The target was a spore coat protein from Paenibacillus.

Target sequence: MDCDQNGQECGVTPEETKALLEQYLEDETEMLRSYTILAERIHHDNGLKTRLYNFAEGNAKRSKQLQEELEKYE

Starting antibody Fv, numbered sequentially along each chain: VH: QVQLVQSGAEVRKPGASVTVSCKTSGYTFTEHDMVWVRQAPGQGLEWMGVIYVRFDYSYFAQKFKGRVTLTRDTSTSTVFMELSSLRSDDTAIYYCARDASYEYDDGYGHFIRFWGQGTLVTVSS VL: DIVMTQSPLSLPVTPGEAASISCRSSQSLVRRGGLSILDWYLQKPGQSPQLLIYLASIRDTGVPHRFSGSGSGTEFTLKISRVEAEDVGVYYCMQSSVTNTFGQGTKVEIK

The predicted pose of the binder on its target:
């Protein structure tokens, strides 16, 4: 993104914002699944297993929040 | 053995809602996600959405957003799909299907190995 | 939205002959680890769909070796080396990343 400093703000448009949030929602949902799959397969470190499930729960929470934000662009 | 048993056929008028249940057995309910797919008569398969059962989080195809709700009841190991504001073009067989990706080393996709028997929903005036 | 396009949509075959079905996506399906997140399903007449191939090329458990998948990125192929009578039905490709999109289906029939 090029910014012309003479009279033009550096920022994102509503259309660009929507597209980025859609991508972030996809990324969060994908990571939710990736962490869950890895956690299921860890048998040698219960601490890490628990941490990965906690990461996935965080992905789920943020995904719900992103869905709420994206409703504003409908 | 993994089984997905769906509720029976439904008939509705346009504007109504319908709920299809999917009762599971043969696996730990919260360890797998549930996908919903429909098929209109003579047509192809259409993905509707998924519920990540462990987290009670659902993600839907854009076409169904706002009309589909997925819920689960962990005490009965059952997933429910509710489709509201029914139209005649919602007439289809609705499938629940269990994601198998957690069972494979390559598990980055939503591979669908176990399918329910299907539930015919007919929407007619 | 990713569009999945199959060809042909109808494929009459003689038993014992090879069959080939192509699937093209509107966007690359390559994800984490360089793998293409593309699956193949068969729906036999009157039955629920069944998984054949996942991650473009990996046969699901119990799937006969006459079925093979290949391709990456945007172009994918399902091959049946020697078609048998029980292979009739509709074959679907599906991209299976965050969302899922089925192709239109390819009806395989014995002639």
């Amino acid at each position: 993104m090029d910014c012309d400093q003479n009279g033009q703000e550096c920022g994102v448009t509503p259309e660009e914002t929507k597209a980025l949030l859609e991508q972030y929602l996809e990324d969060e949902t994908e990571m939710l699944r990736s962490y869950t799959i890895l956690a299921e397969r860890i048998h040698h470190d219960n601490g890490l297993k628990t941490r990965l499930y906690n990461f996935a729960e965080g992905n789920a929470k943020r995904s719900k929040q992103l869905q709420e934000e994206l409703e504003k662009y409908e | 053995q993994v089984q997905l048993v769906q509720s029976g056929a439904e008939v509705r008028k346009p504007g109504a809602s319908v709920t299809v249940s999917c009762k599971t057995s043969g696996y730990t309910f919260t360890e797998h996600d549930m996908v919903w797919v429909r098929q209109a008569p003579g047509q192809g398969l259409e993905w509707m959405g998924v519920i990540y059962v462990r987290f009670d989080y659902s993600y839907f195809a854009q076409k169904f957003k706002g009309r589909v709700t997925l819920t689960r009841d962990t005490s009965t190991s059952t997933v429910f799909m509710e489709l509201s504001s029914l139209r005649s073009d919602d007439t289809a067989i609705y499938y629940c299907a269990r994601d198998a990706s957690y069972e494979y080393d390559d598990g980055y996709g939503h591979f669908i190995r176990f399918w329910g028997q299907g539930t015919l929903v007919t929407v007619s005036s | 939205d990713i569009v999945m396009t199959q060809s042909p949509l109808s494929l009459p075959v003689t038993p014992g002959e090879a069959a080939s079905i192509s699937c093209r996506s509107s966007q690359s399906l390559v994800r984490r680890g360089g793998l293409s997140i593309l699956d193949w399903y068969l729906q036999k007449p009157g039955q629920s769909p069944q998984l054949l191939i996942y991650l473009a090329s990996i046969r699901d458990t119990g799937v006969p070796h006459r079925f093979s998948g290949s391709g990456s990125g945007t172009e994918f192929t399902l091959k049946i080396s020697r078609v048998e009578a029980e292979d009739v039905g509709v074959y679907y490709c599906m991209q299976s990343s965050v969302t899922n999109t089925f192709g239109q289906g390819t009806k395989v029939e014995i002639k």

All structures and effects described here were computed predictions, not measurements.

The binder with heavy phenylalanine 55 changed to tyrosine roughly matched the starting design in predicted binding. In CDR-H2, the phenylalanine had rested on target Leu32, Ala56, Glu57 and Ala60. Tyrosine kept those contacts and added packing and a hydrogen bond with target Thr36, but heavy Tyr57 stopped packing against target Thr29. Gain and loss may have cancelled, and the starting sequence remained the working design.

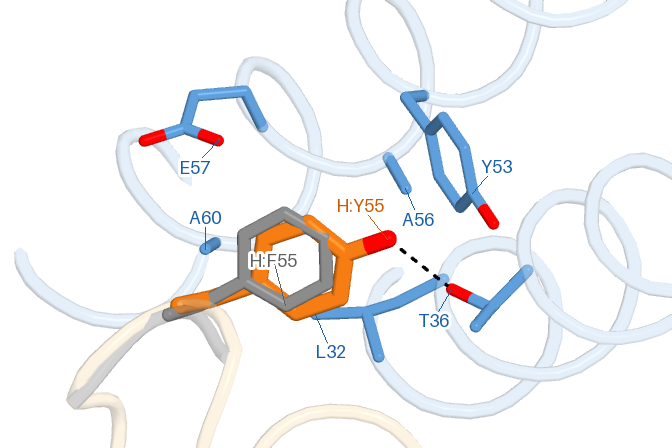
Heavy phenylalanine 55 (gray) to tyrosine (orange), with target Leu32, Thr36, Ala56, Glu57 and Ala60 in blue. These views use one predicted model apiece and draw its polar contacts as dashes; the text follows the consensus of the predictions, so the two can differ.

Substituting heavy tyrosine 52 to lysine severely undermined the modelled interaction. This CDR-H2 ring had lain against target Thr29 and Leu32. The mutant could not be placed reliably, but lysine presumably lost that flat packing surface while bringing a positive charge close to target Arg33.

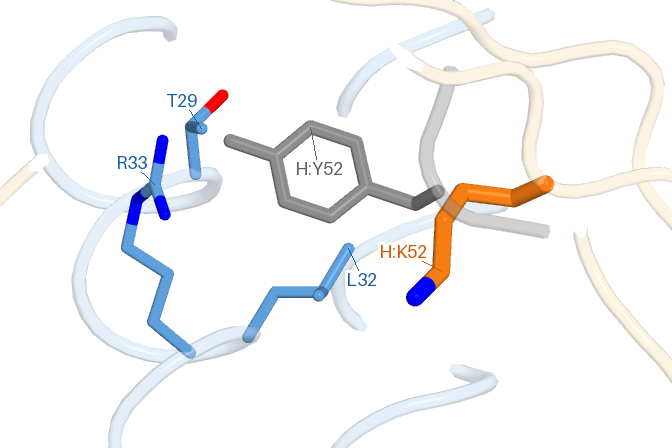
Heavy tyrosine 52 to lysine, beside target Thr29, Leu32 and Arg33.

With heavy tyrosine 102 changed to alanine, predicted binding was weaker than for the working design. The tyrosine, in CDR-H3, had covered Thr36 and Ile37 on a target helix. The new contacts were uncertain, though a lone methyl group was probably too small to pack usefully there.

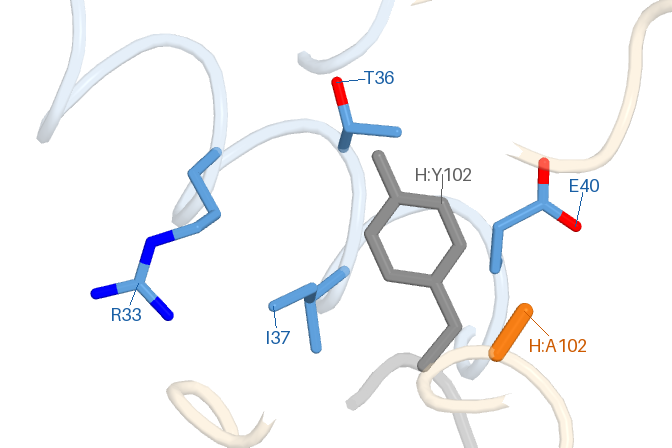
Heavy tyrosine 102 to alanine, with target Arg33, Thr36, Ile37 and Glu40.

Following the substitution of heavy phenylalanine 55 to leucine, the binder was predicted to hold the target far more weakly. No dependable structure emerged. Since leucine is also hydrophobic, the patch formed by target Leu32, Ala56, Glu57 and Ala60 seemed to need the reach and flat face of an aromatic ring.

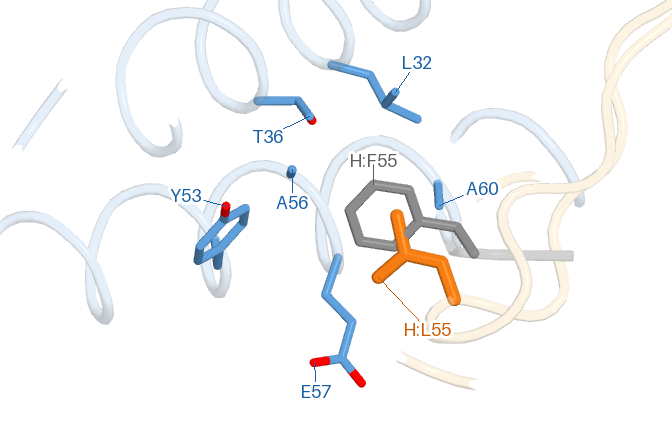
Heavy phenylalanine 55 to leucine, among target Leu32, Ala56, Glu57 and Ala60.

The heavy tyrosine 57 to phenylalanine substitution compromised predicted affinity. This CDR-H2 tyrosine had hydrogen-bonded to target Thr29 and packed against target Thr29, Leu32, Ala60, Ser63, Lys64 and Gln67. Phenylalanine lacks only the hydroxyl, so the missing hydrogen bond was the likely cost, although the mutant's position was unresolved.

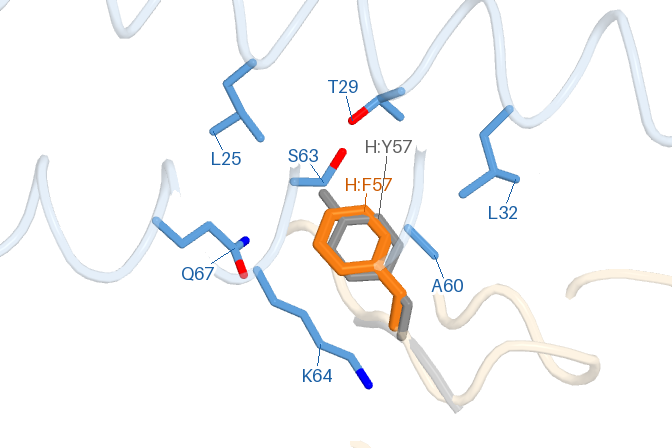
Heavy tyrosine 57 to phenylalanine, with target Thr29, Leu32, Ser63, Lys64 and Gln67.

For heavy tyrosine 57 to threonine, the computed change in binding was a large decrease. The complex was too uncertain to interpret, but threonine was probably too short either to reach target Thr29 with its hydroxyl or to span the surface from target Leu32 to Gln67. That it fared worse than phenylalanine suggested that the ring mattered too.

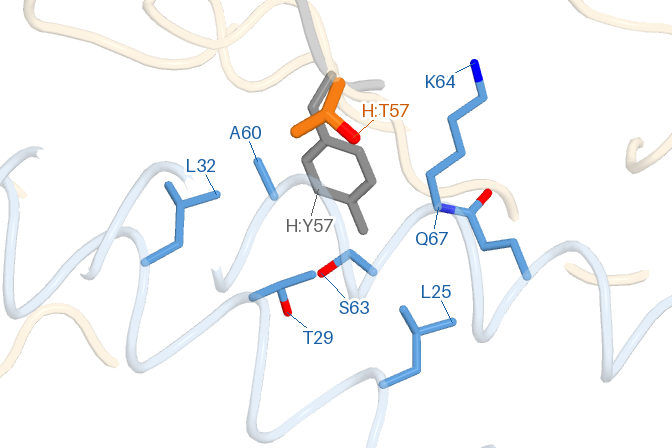
Heavy tyrosine 57 to threonine, with target Thr29, Leu32, Ala60 and Gln67.

The binder with heavy arginine 54 to histidine, aspartate 105 to tyrosine, glycine 107 to aspartate and glycine 109 to proline fell far short of the working design in predicted binding. Heavy Arg54 had formed a salt bridge with target Glu40, and heavy Asp105 another with target Arg41. Heavy Gly107 had only grazed the target, while the backbone of heavy Gly109 had hydrogen-bonded to target Arg33. Lost charge pairs or a distorted CDR-H3 could have been responsible, but there was no trustworthy structure, and no one substitution could be blamed.

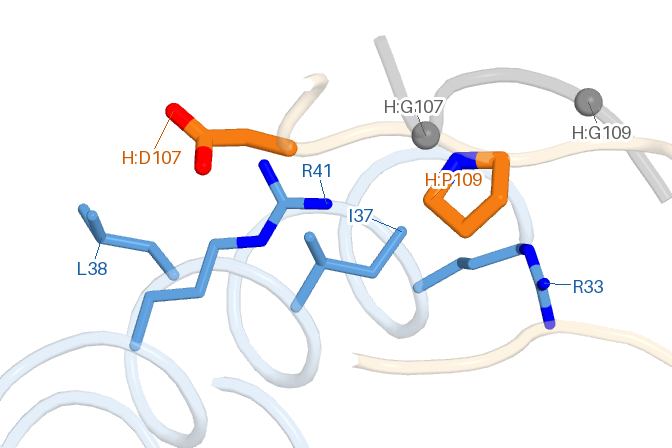
Heavy glycine 109 to proline and glycine 107 to aspartate, overlaid on the earlier pose near target Arg33, Ile37 and Arg41.

Owing to the change of heavy phenylalanine 55 to lysine, the modelled interaction was greatly weakened. Where the lysine settled was unclear. It would have put a flexible, charged chain where the ring had covered target Leu32, Ala56 and Ala60, a poor exchange on a nonpolar surface.

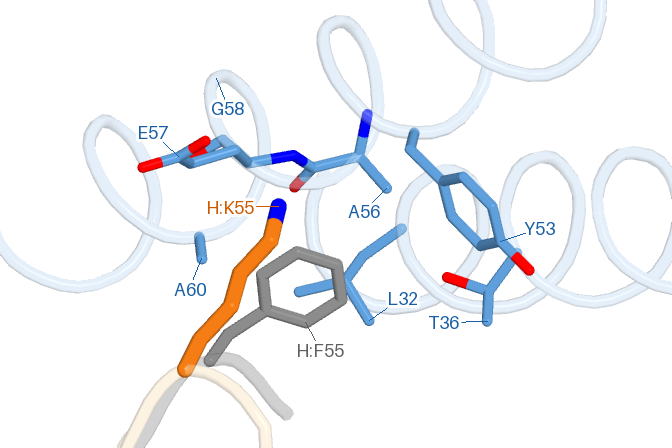
Heavy phenylalanine 55 to lysine, overlaid on the earlier pose with target Leu32, Ala56, Glu57 and Ala60.

With heavy tyrosine 52 changed to asparagine, binding was expected to be weaker than for the working design. The mutant gave no reliable geometry, but a short polar amide was unlikely to replace the ring against target Thr29 and Leu32. The loss was milder than with lysine, perhaps because asparagine is uncharged.

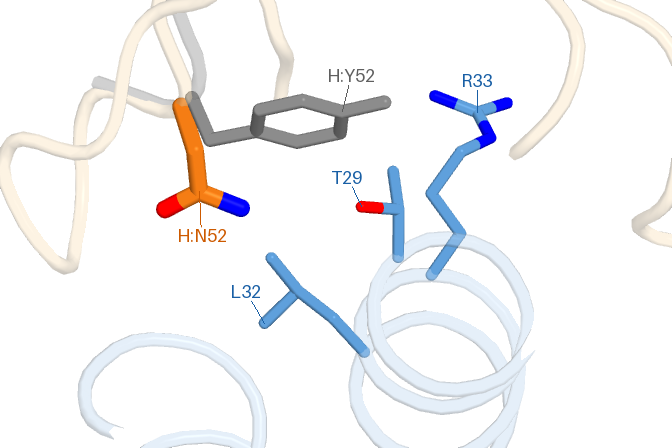
Heavy tyrosine 52 to asparagine, beside target Thr29, Leu32 and Arg33.

After the substitution of heavy tyrosine 52 to arginine, the binder was predicted to bind much more weakly. Its contacts could not be assigned, but the result echoed lysine. Both probably gave up ring packing on target Thr29 and Leu32 and added repulsion from target Arg33.

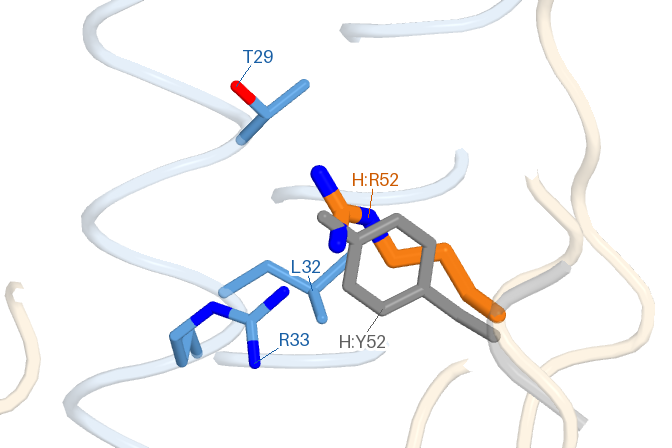
Heavy tyrosine 52 to arginine, beside target Thr29, Leu32 and Arg33.

Together, heavy glutamate 31 to serine, phenylalanine 55 to tyrosine, aspartate 105 to glycine and glycine 107 to proline boosted predicted affinity. In CDR-H1, heavy Glu31 had brushed the like-charged target Glu40, whereas serine hydrogen-bonded to it. Heavy Pro107 packed against target Ser34 and Ile37 and made a backbone hydrogen bond to target Arg33, where glycine had hardly made contact, and it may also have stiffened the loop. Heavy Gly105 gave up the salt bridge and backbone hydrogen bond to target Arg41.

Heavy Tyr55 again bonded to target Thr36, while heavy Tyr57 again lost its packing on target Thr29. Because the tyrosine substitution had been neutral alone, the gain probably involved the other three, whose shares could not be separated. This mutant became the working design.

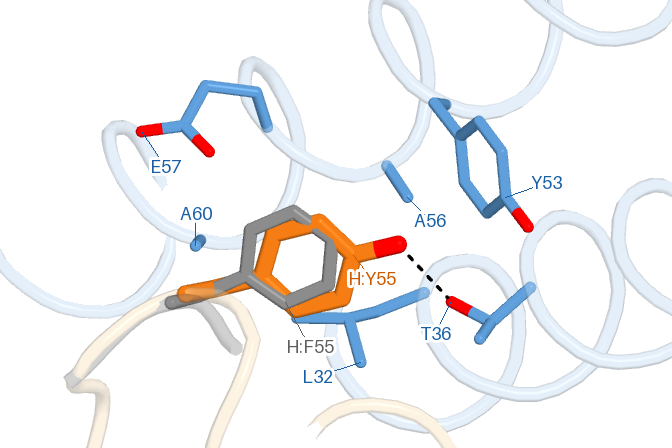
Heavy phenylalanine 55 to tyrosine in the combined mutant, with target Leu32, Thr36, Ala56, Glu57 and Ala60.

For heavy serine 31 to asparagine, arginine 54 to valine, glycine 105 to tyrosine and histidine 110 to aspartate, the computed change in binding was a steep decrease. Heavy Ser31 and Arg54 had both engaged target Glu40, whereas heavy Gly105 and His110 had made only glancing contacts. Valine could not keep the salt bridge, so a looser hold on target Glu40 was plausible, but the mutant's arrangement was undetermined and the other substitutions may have contributed.

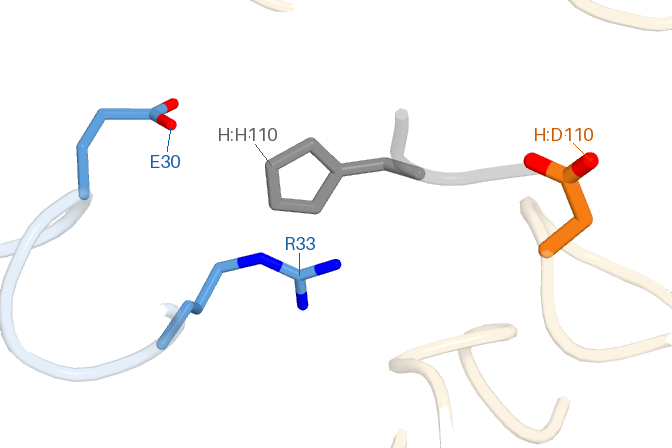
Heavy histidine 110 to aspartate, overlaid on the earlier pose near target Glu30 and Arg33.

The binder with heavy tyrosine 102 changed to valine was predicted to outbind the working design. The tyrosine had lain across target Arg33, Thr36 and Ile37. Valine instead packed against target Glu40 and made a backbone hydrogen bond to target Arg41, while heavy Pro107 lost its packing on target Ile37. A compact, branched side chain may have let the loop resettle while supplying bulk that alanine lacked, although alanine had been tried in the original loop. Valine was carried into the working design.

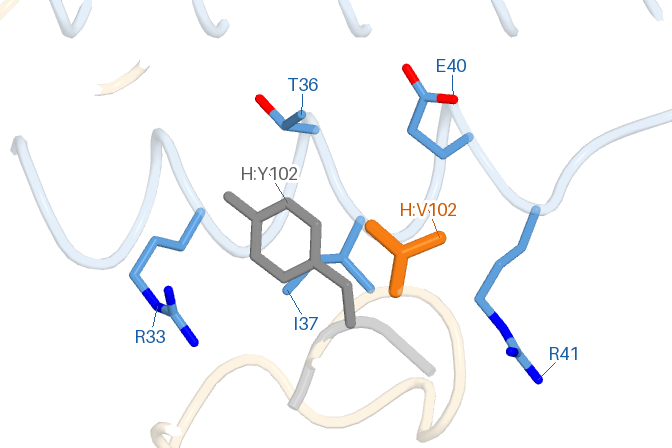
Heavy tyrosine 102 to valine, with target Arg33, Thr36, Ile37, Glu40 and Arg41.

As a result of heavy tyrosine 52 to phenylalanine, tyrosine 57 to isoleucine, serine 58 to aspartate and aspartate 99 to valine, the modelled interaction was badly undermined. The mutant could not be positioned with confidence. It lacked the ring and hydroxyl of heavy Tyr57 and the charge that had paired heavy Asp99 with target Arg33, both plausible costs. The effects at heavy Tyr52, which had leaned on target Thr29, Leu32 and Arg33, and at heavy Ser58, whose backbone had bonded to target Gln67, could not be disentangled.

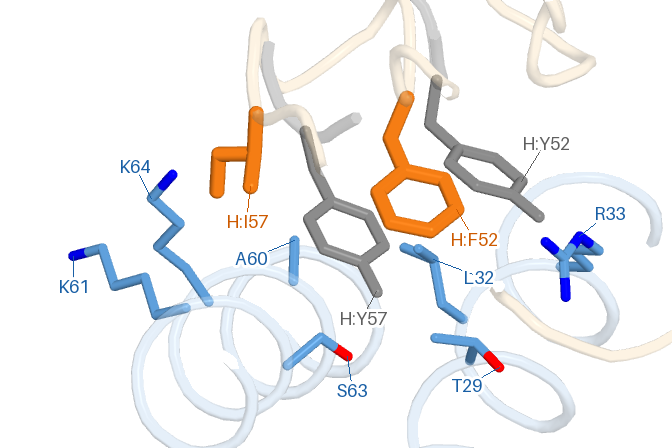
Heavy tyrosine 57 to isoleucine and tyrosine 52 to phenylalanine, with target Thr29, Leu32, Arg33, Ala60 and Lys64.

With heavy serine 101 changed to leucine, predicted binding was weaker than for the working design. This CDR-H3 serine had hydrogen-bonded to target Arg33 and rested against target Ile37. Leucine packed against both but lost the bond, and heavy Pro107 stopped packing on target Ser34. A new hydrogen bond from heavy His110 to target Arg33 apparently did not compensate.

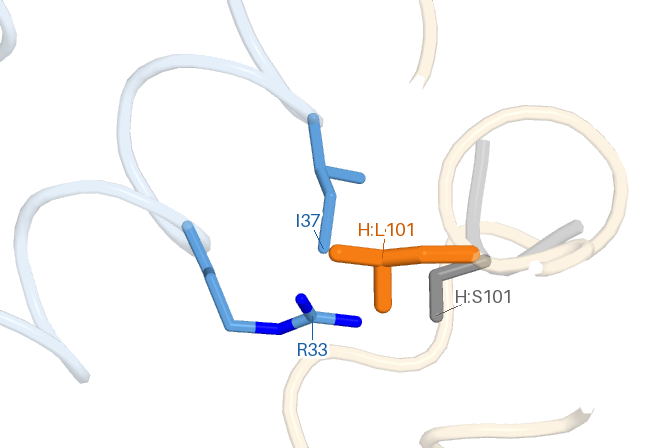
Heavy serine 101 to leucine, beside target Arg33 and Ile37.

Following heavy serine 31 to asparagine, arginine 54 to tyrosine, tyrosine 55 to glutamine and serine 58 to asparagine, the binder was expected to bind far more weakly. Heavy Ser31 and Arg54 had held target Glu40, the arginine had also bonded to target Tyr53, and heavy Ser58 had met target Gln67 through its backbone. No credible structure was obtained. Losing the salt bridge and the ring of heavy Tyr55 fitted the earlier results, but neither was isolated here.

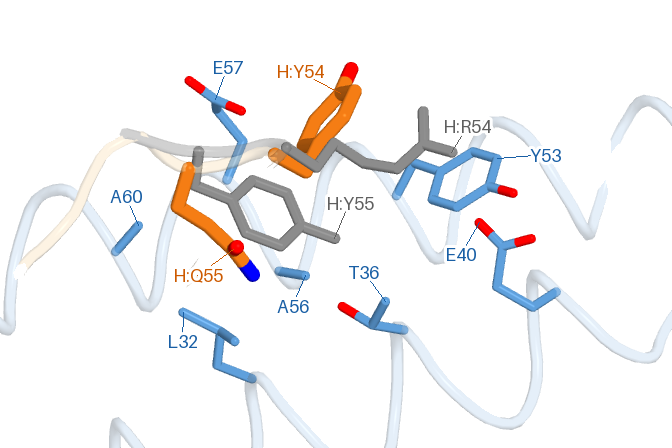
Heavy tyrosine 55 to glutamine and arginine 54 to tyrosine, overlaid on the earlier pose with target Leu32, Thr36, Glu40 and Tyr53.

The best design therefore carried heavy glutamate 31 to serine, phenylalanine 55 to tyrosine, tyrosine 102 to valine, aspartate 105 to glycine and glycine 107 to proline. Its predicted binding was far better than at the start, and its interface was modelled with moderate confidence.

Final sequence: VH: QVQLVQSGAEVRKPGASVTVSCKTSGYTFTSHDMVWVRQAPGQGLEWMGVIYVRYDYSYFAQKFKGRVTLTRDTSTSTVFMELSSLRSDDTAIYYCARDASVEYGDPYGHFIRFWGQGTLVTVSS VL: DIVMTQSPLSLPVTPGEAASISCRSSQSLVRRGGLSILDWYLQKPGQSPQLLIYLASIRDTGVPHRFSGSGSGTEFTLKISRVEAEDVGVYYCMQSSVTNTFGQGTKVEIK

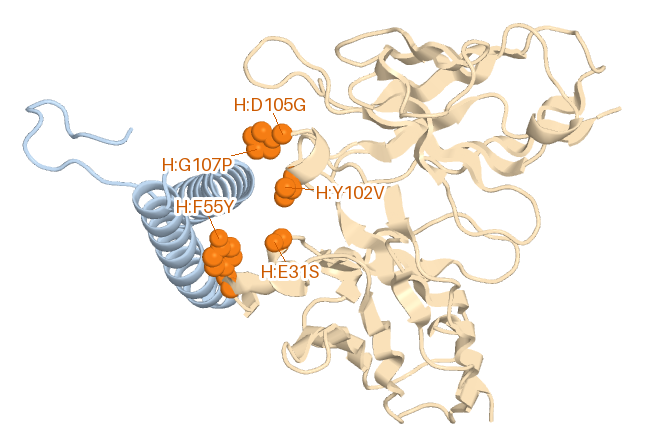
The final complex, with the target in pale blue, the binder in pale orange and side chains that differ from the start as orange spheres.

Against this helical surface, the predictions favored three aromatic residues in CDR-H2: heavy Tyr52 over target Thr29 and Leu32, phenylalanine or tyrosine at heavy 55 over target Ala56 and Ala60, and heavy Tyr57 with its hydrogen bond to target Thr29. They also favored compact side chains in CDR-H3, with serine preferred to leucine at heavy 101 and valine to tyrosine at heavy 102. Heavy Ser31, Gly105 and Pro107 were supported only as part of a group.

The favored design gave the target's charges complementary partners. Target Arg33 was met by heavy Asp33, Asp99 and Ser101 and the CDR-H3 backbone, target Glu40 by heavy Ser31 and Arg54, and target Glu30 by light Arg31, although most of these were never varied alone. The predictions argued against a positive charge at heavy 52, loss of the ring at heavy 52, 55 or 57, and trimming heavy 102 to alanine. Less directly, since the evidence came from combined mutants, they also argued against removing heavy Arg54 or Asp99.